Q: The target is the regulatory protein GntR HTH from Actinomycetes.

Target sequence: MLLRIDPTSPTPLFDQLAQAIRGGLAAGEIAPGDRLPAARELAASLGINMHTVLRSYAALRDDGVIHLRRGRGAVVVDAPPGRLEIREAAAQLLAAGRRNGLSLNQIHEALDEGANS

Starting binder: HRRRRRSRREEEEEMRRRANMKWRRFRIRYARAEEEGGPLNILVYLVEYEDGTAGTNIMIGPSLEELEEIIERRLARYVSPELVEENKRVLRAQ

Backbone model:
Amino acid sequence: MLLRIDPTSPTPLFDQLAQAIRGGLAAGEIAPGDRLPAARELAASLGINMHTVLRSYAALRDDGVIHLRRGRGAVVVDAPPGRLEIREAAAQLLAAGRRNGLSLNQIHEALDEGANS
Amino acid sequence: HRRRRRSRREEEEEMRRRANMKWRRFRIRYARAEEEGGPLNILVYLVEYEDGTAGTNIMIGPSLEELEEIIERRLARYVSPELVEENKRVLRAQ
Repeated sequence: MLLRIDPTSPTPLFDQLAQAIRGGLAAGEIAPGDRLPAARELAASLGINMHTVLRSYAALRDDGVIHLRRGRGAVVVDAPPGRLEIREAAAQLLAAGRRNGLSLNQIHEALDEGANS
Repeated sequence: HRRRRRSRREEEEEMRRRANMKWRRFRIRYARAEEEGGPLNILVYLVEYEDGTAGTNIMIGPSLEELEEIIERRLARYVSPELVEENKRVLRAQ
């Protein structure tokens, strides 16, 4: 598989990897079952901290992009629309609410209103 | 703070732009990872794009022959023929 990332980017590594993997799956360039190396090996190859890769792999697993096996690295799975996209949308909504002085209850109410239209 | 409002959409557009940009030059770092399911070859491309910006591209796979085929099929659309041939030379030296 080919992954386009920038370790010096302010974008978190897990966001970059998730985007690259989803893009590759959509284009037919990455297949479910494709493997990523263990976090130590990827970190050494990229010249970055292993904990950064471990955190990224955990986030990718939680987002449903990869499957982790203890000591076996990562395997690409079918990536449904990511929880990351929903989390990002929720963060934007919360930021807008804070800018407009809304309480959390008022934000929930706005969601209910949007859902009923 | 200033990054949060625009970083994801702008990063996605920037990555898409780089996907179509020719590479001015690159360096390759090669590693072989021994994994339970067999070896994985890791190619890290340290790239300078035509606009002078830098980036990293990673190829990962169980077979150098497969990676060479991917380079010929996919990268030749975006990367100069000289860089494709240099990549093949590096892989064959492994």

A: All structures and binding outcomes here are computed predictions, not measurements.

Q: What comes of mutating the binder from E to Y at position 35, T to S at 56 and R to V at 74?

A: Predicted binding is far weaker. Originally, E35 hydrogen-bonds to the target's A38 backbone, T56 pairs with its I5 backbone, and R74 forms a salt bridge with its E29. The variant cannot be placed reliably, and no single mutation can be blamed.

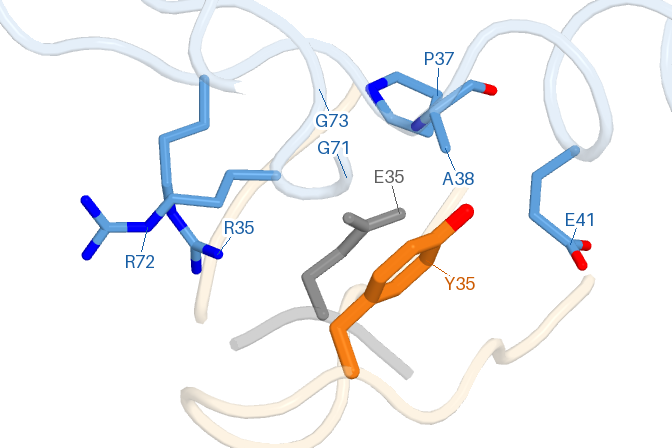
E to Y at position 35, overlaid on the earlier pose near target P37 and A38, with the old side chain gray, the new orange and target residues blue. Each close-up shows one of several predicted models, with close polar atoms joined by dashes; the description keeps to bonds found in a majority of the models.

Q: What about L to E at position 40 and T to W at 56?

A: This ranks far worse than the start, with no dependable pose. L40 lies against target R35, L36 and P37, so a charge there may spoil nonpolar packing, though the bulky tryptophan could also be responsible.

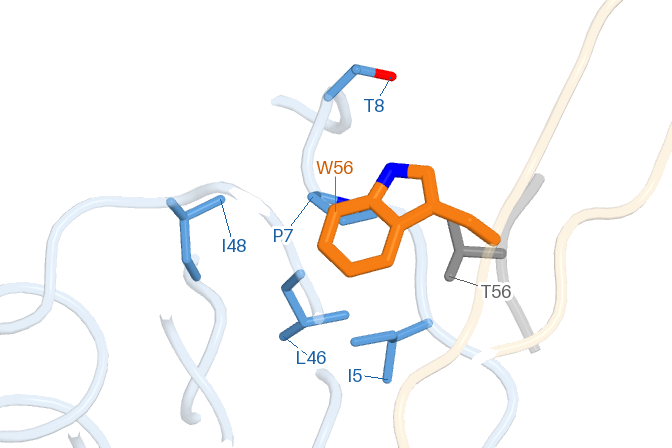
T to W at position 56, overlaid on the earlier pose near target I5 and P7.

Q: And R to G at position 4, E to Q at 35 and N to Y at 57?

A: The calculation favors this variant, and all three mutations carry forward. Q35 keeps the hydrogen bond to the target's A38 backbone and adds one to its L36 backbone, plausibly because an amide can donate as well as accept. Y57 trades a hydrogen bond to target R4 for packing across both L2 and R4. Binder position 4 makes no lasting contact either way.

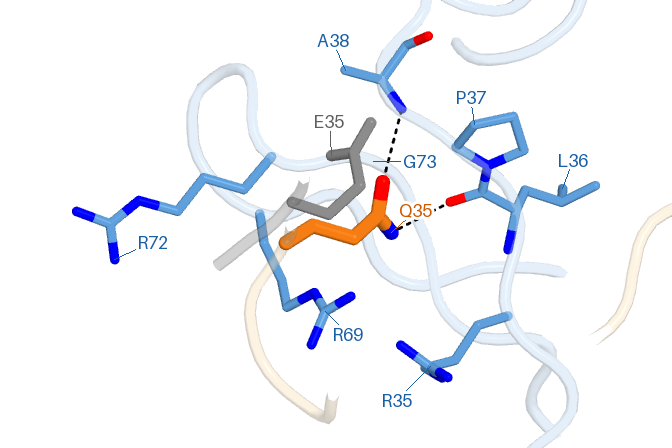
E to Q at position 35, beside target L36, P37 and A38.

Q: How does A to R at position 33 with Y to L at 57 fare?

A: It is a far poorer predicted binder, and its placement is uncertain. Arginine may not fit where A33 meets target E41, and leucine may cover the target's L2 and R4 less well than an aromatic ring.

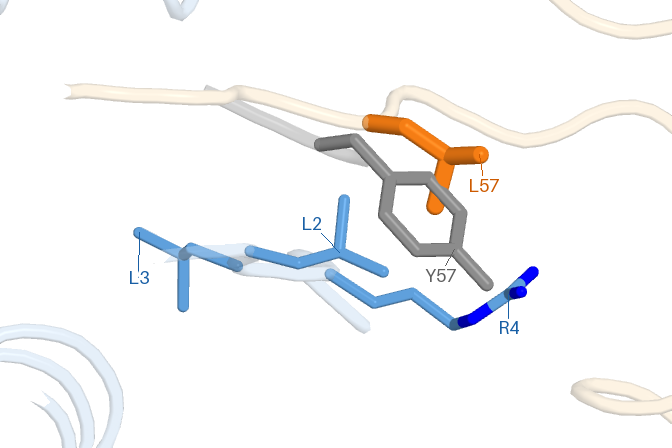
Y to L at position 57, near target L2, L3 and R4.

Q: What do G to K at position 38 and P to D at 62 do?

A: Predicted binding is stronger, making this the best design so far. Where P62 only grazes target R35, D62 forms a salt bridge, a likely source of the gain, although the mutations are not separated. K38 keeps glycine's backbone hydrogen bond to that arginine. Nearby, the binder's Q35 exchanges its bond to the target's A38 backbone for bonds to R72 and A74.

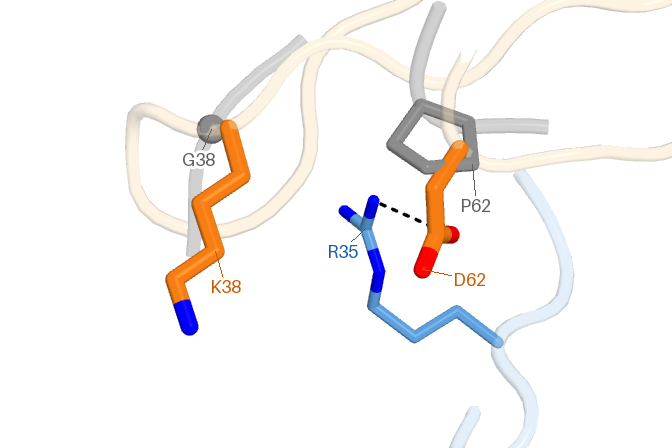
G to K at position 38 and P to D at 62, with target R35.

Q: Suppose the mutations are E to N at position 12, R to Y at 18, E to K at 34 and Y to H at 78?

A: That ranks worse. Y18 gains packing on target R4, positions 12 and 78 lose faint contacts, and position 34 still just brushes target E41. These small shifts do not clearly explain the result.

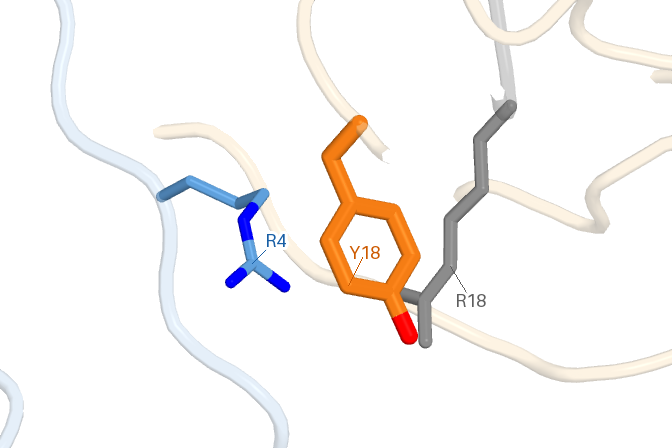
R to Y at position 18 near target R4, with the old binder overlaid on the new pose.

Q: What of G to S at position 52, A to Y at 54 and Y to Q at 57?

A: The variant is strongly disfavored, and no trustworthy pose emerges. A54 sits against target P7, where tyrosine may be too large, while Q57 removes the ring that covers target L2 and R4.

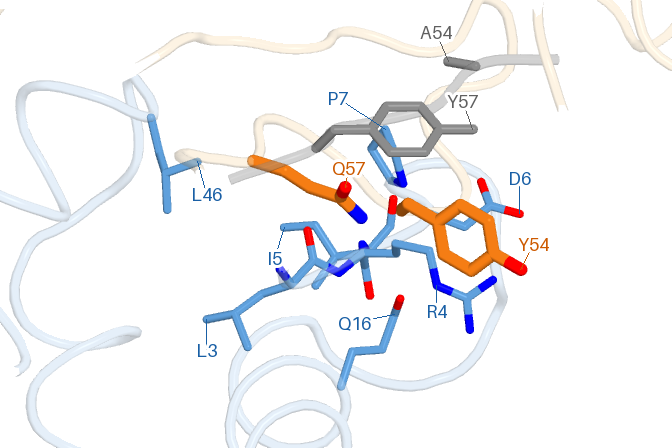
Y to Q at position 57 and A to Y at 54, overlaid on the earlier pose near target R4 and P7.

Q: And I to F at position 42, A to E at 54 and R to Y at 74?

A: Predicted binding is much weaker. F42 extends its packing from target P37 to E41 and S45, but E54 loses the contact with target P7, and Y74 cannot form the salt bridge to target E29. The binder's Q35 also loses hydrogen bonds. These losses seem to outweigh the added packing.

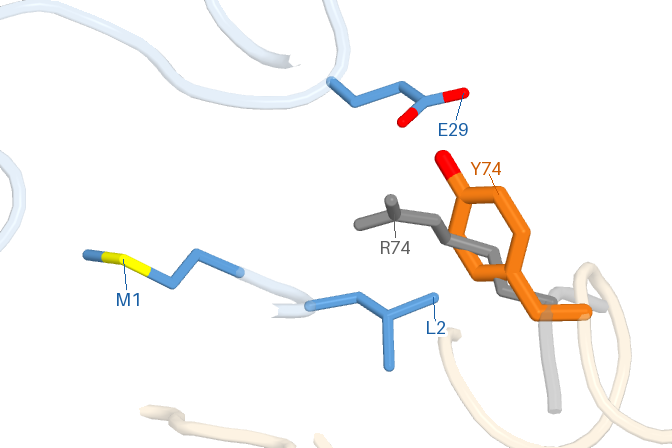
R to Y at position 74, beside target L2 and E29.

Q: How about R to L at position 8, R to V at 29, K to S at 38 and R to Q at 74?

A: It ranks far worse, leaving the complex uncertain. Valine cannot reproduce R29's hydrogen bonds to the target's A44 and S45 backbone, and glutamine lacks the charge to complement target E29. Either could matter.

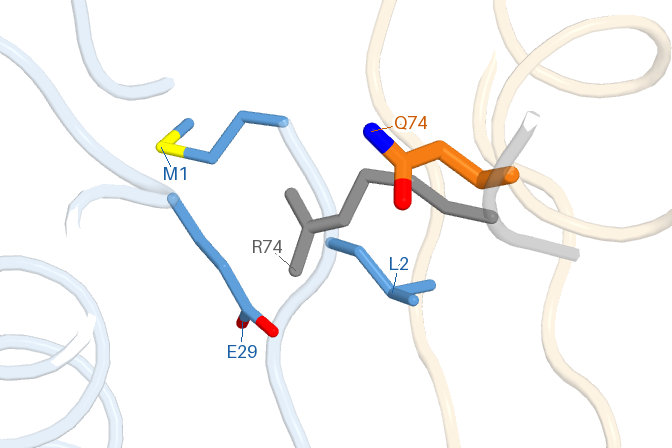
R to Q at position 74, near target L2 and E29.

Q: What follows from R to Y at position 5, R to K at 8, G to L at 55 and L to A at 75?

A: This is a poorer predicted binder, for reasons the contacts leave unclear. Before and after, position 55 only skims target I5 and P7, and the others touch little or nothing.

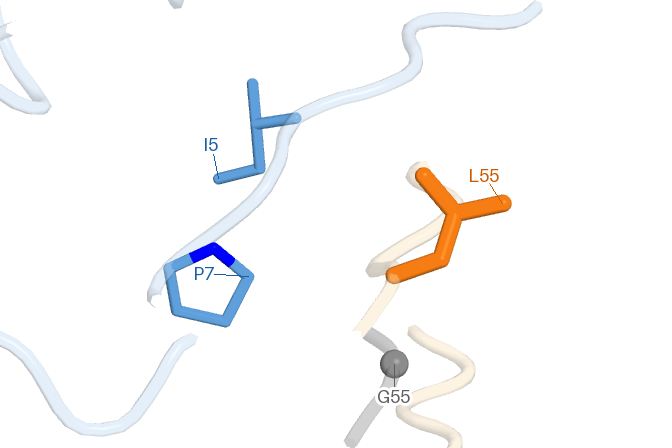
G to L at position 55, with target I5 and P7.

Q: And R to M at position 8, Q to R at 35, I to M at 42 and I to V at 58?

A: The calculation strongly disfavors it and finds no convincing pose. An arginine replacing Q35 may be repelled by the target's own R35, and valine may fall short of target L3 and L46, which I58 reaches.

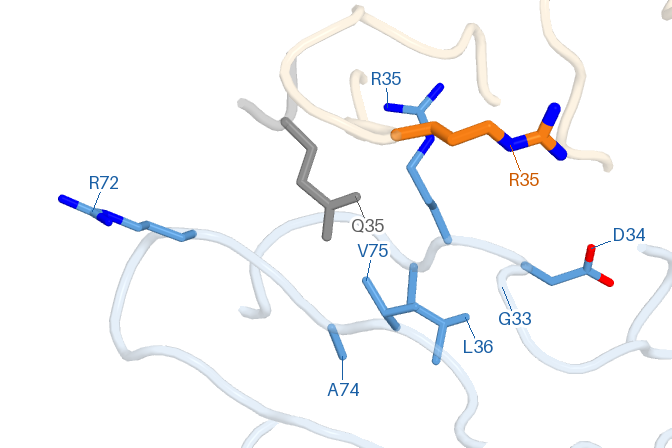
Q to R at position 35, overlaid on the earlier pose near target R35, L36 and R72.

Q: What happens with N to Q at position 20, W to V at 23, G to L at 55 and Y to W at 78?

A: It ranks better, and all four mutations are kept. Marginal contacts become packing, L55 against target R4 and D6, and W78 against that same R4. Positions 20 and 23 stay off the interface. Fuller coverage of the arginine may help, but L55 also appears in an earlier, poorer variant, so it cannot take the credit alone.

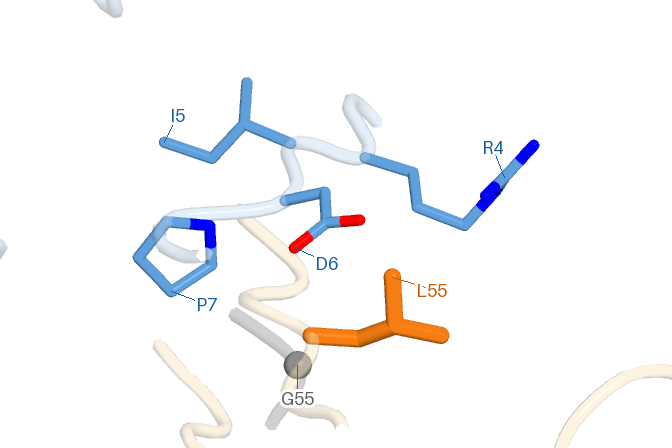
G to L at position 55, beside target R4 and D6.

Q: What about G to R at position 4, K to F at 38, A to Q at 54 and R to V at 74?

A: Predicted binding is far weaker than for the best design so far. F38 retains the backbone bond to target R35, but Q54 shifts from target P7 to T8, and V74 loses target E29. Those two changes are the likelier causes.

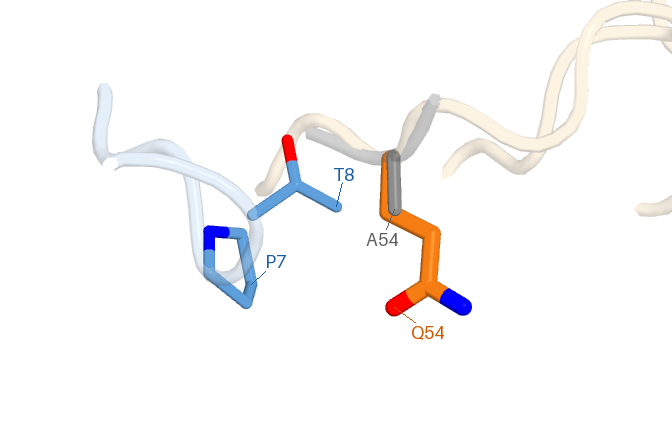
A to Q at position 54, near target P7 and T8.

Q: And A to E at position 54 with Y to S at 57?

A: The pair ranks far worse and gives no reliable placement. Serine is probably too small to span target L2 and R4, while charged glutamate seems a poor partner for the ring of target P7.

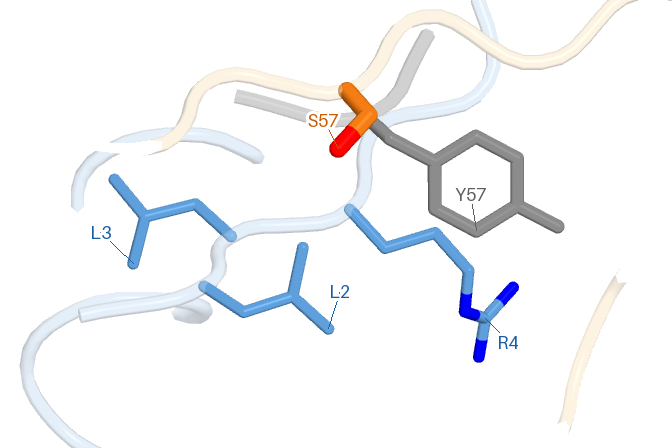
Y to S at position 57, overlaid on the earlier pose near target L2 and R4.

Q: How do R to G at position 5, L to M at 55, R to K at 74 and W to Y at 78 compare?

A: Predicted binding is about the same, so they are not adopted. M55 and Y78 still lie against target R4. K74 replaces the salt bridge to target E29 with a hydrogen bond to its backbone. Similar chemistry may preserve the fit.

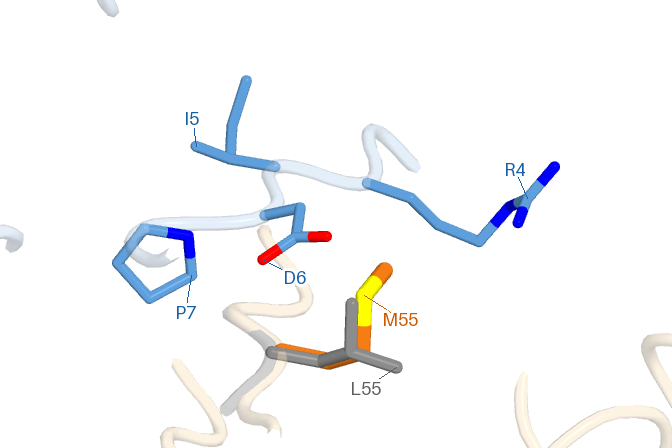
L to M at position 55, with target R4, I5 and D6.

Q: What of R to S at position 8, E to W at 36 and I to L at 58?

A: This variant is disfavored. W36 gives up a salt bridge with target R69 for broader packing. L58 keeps its backbone pairing but contacts target L42 instead of I5 and L46, and the binder's A54, T56 and I60 lose packing, suggesting a less snug strand.

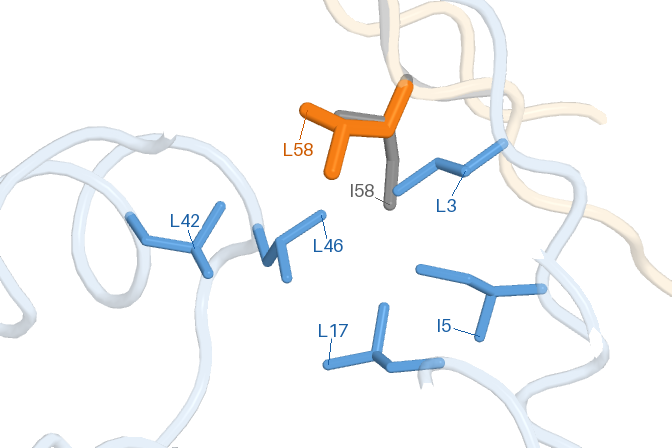
I to L at position 58, among target L3, I5, L42 and L46.

Q: Which design is best overall?

A: The variant that introduces Q20, V23, L55 and W78, retaining G4, Q35, K38, Y57 and D62. It is a far better predicted binder than the start.

Its sequence: HRRGRRSRREEEEEMRRRAQMKVRRFRIRYARAEQEGKPLNILVYLVEYEDGTALTYIMIGDSLEELEEIIERRLARWVSPELVEENKRVLRAQ

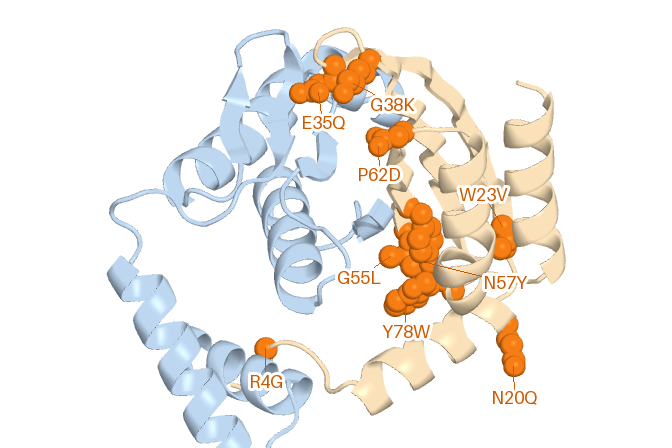
The final complex, with the target pale blue, the binder pale orange and side chains that differ from the start as orange spheres.

Q: What does this target want from a binder?

A: The predictions favor strand pairing, with binder T56, I58 and I60 bonding to the backbone of target I5, L3 and M1. Around it, they favor a small residue at 54 against target P7, aromatics at 57 and 78 over target R4, and a positive charge at 74 near target E29. Nonpolar L40 and I42 cover target P37, while an amide at 35 and an acid at 62 suit target R35.

Variants that enlarge A54, replace Y57 with a nonaromatic residue or neutralize position 74 all rank far worse. Since mutations always come in groups, these preferences remain inferences.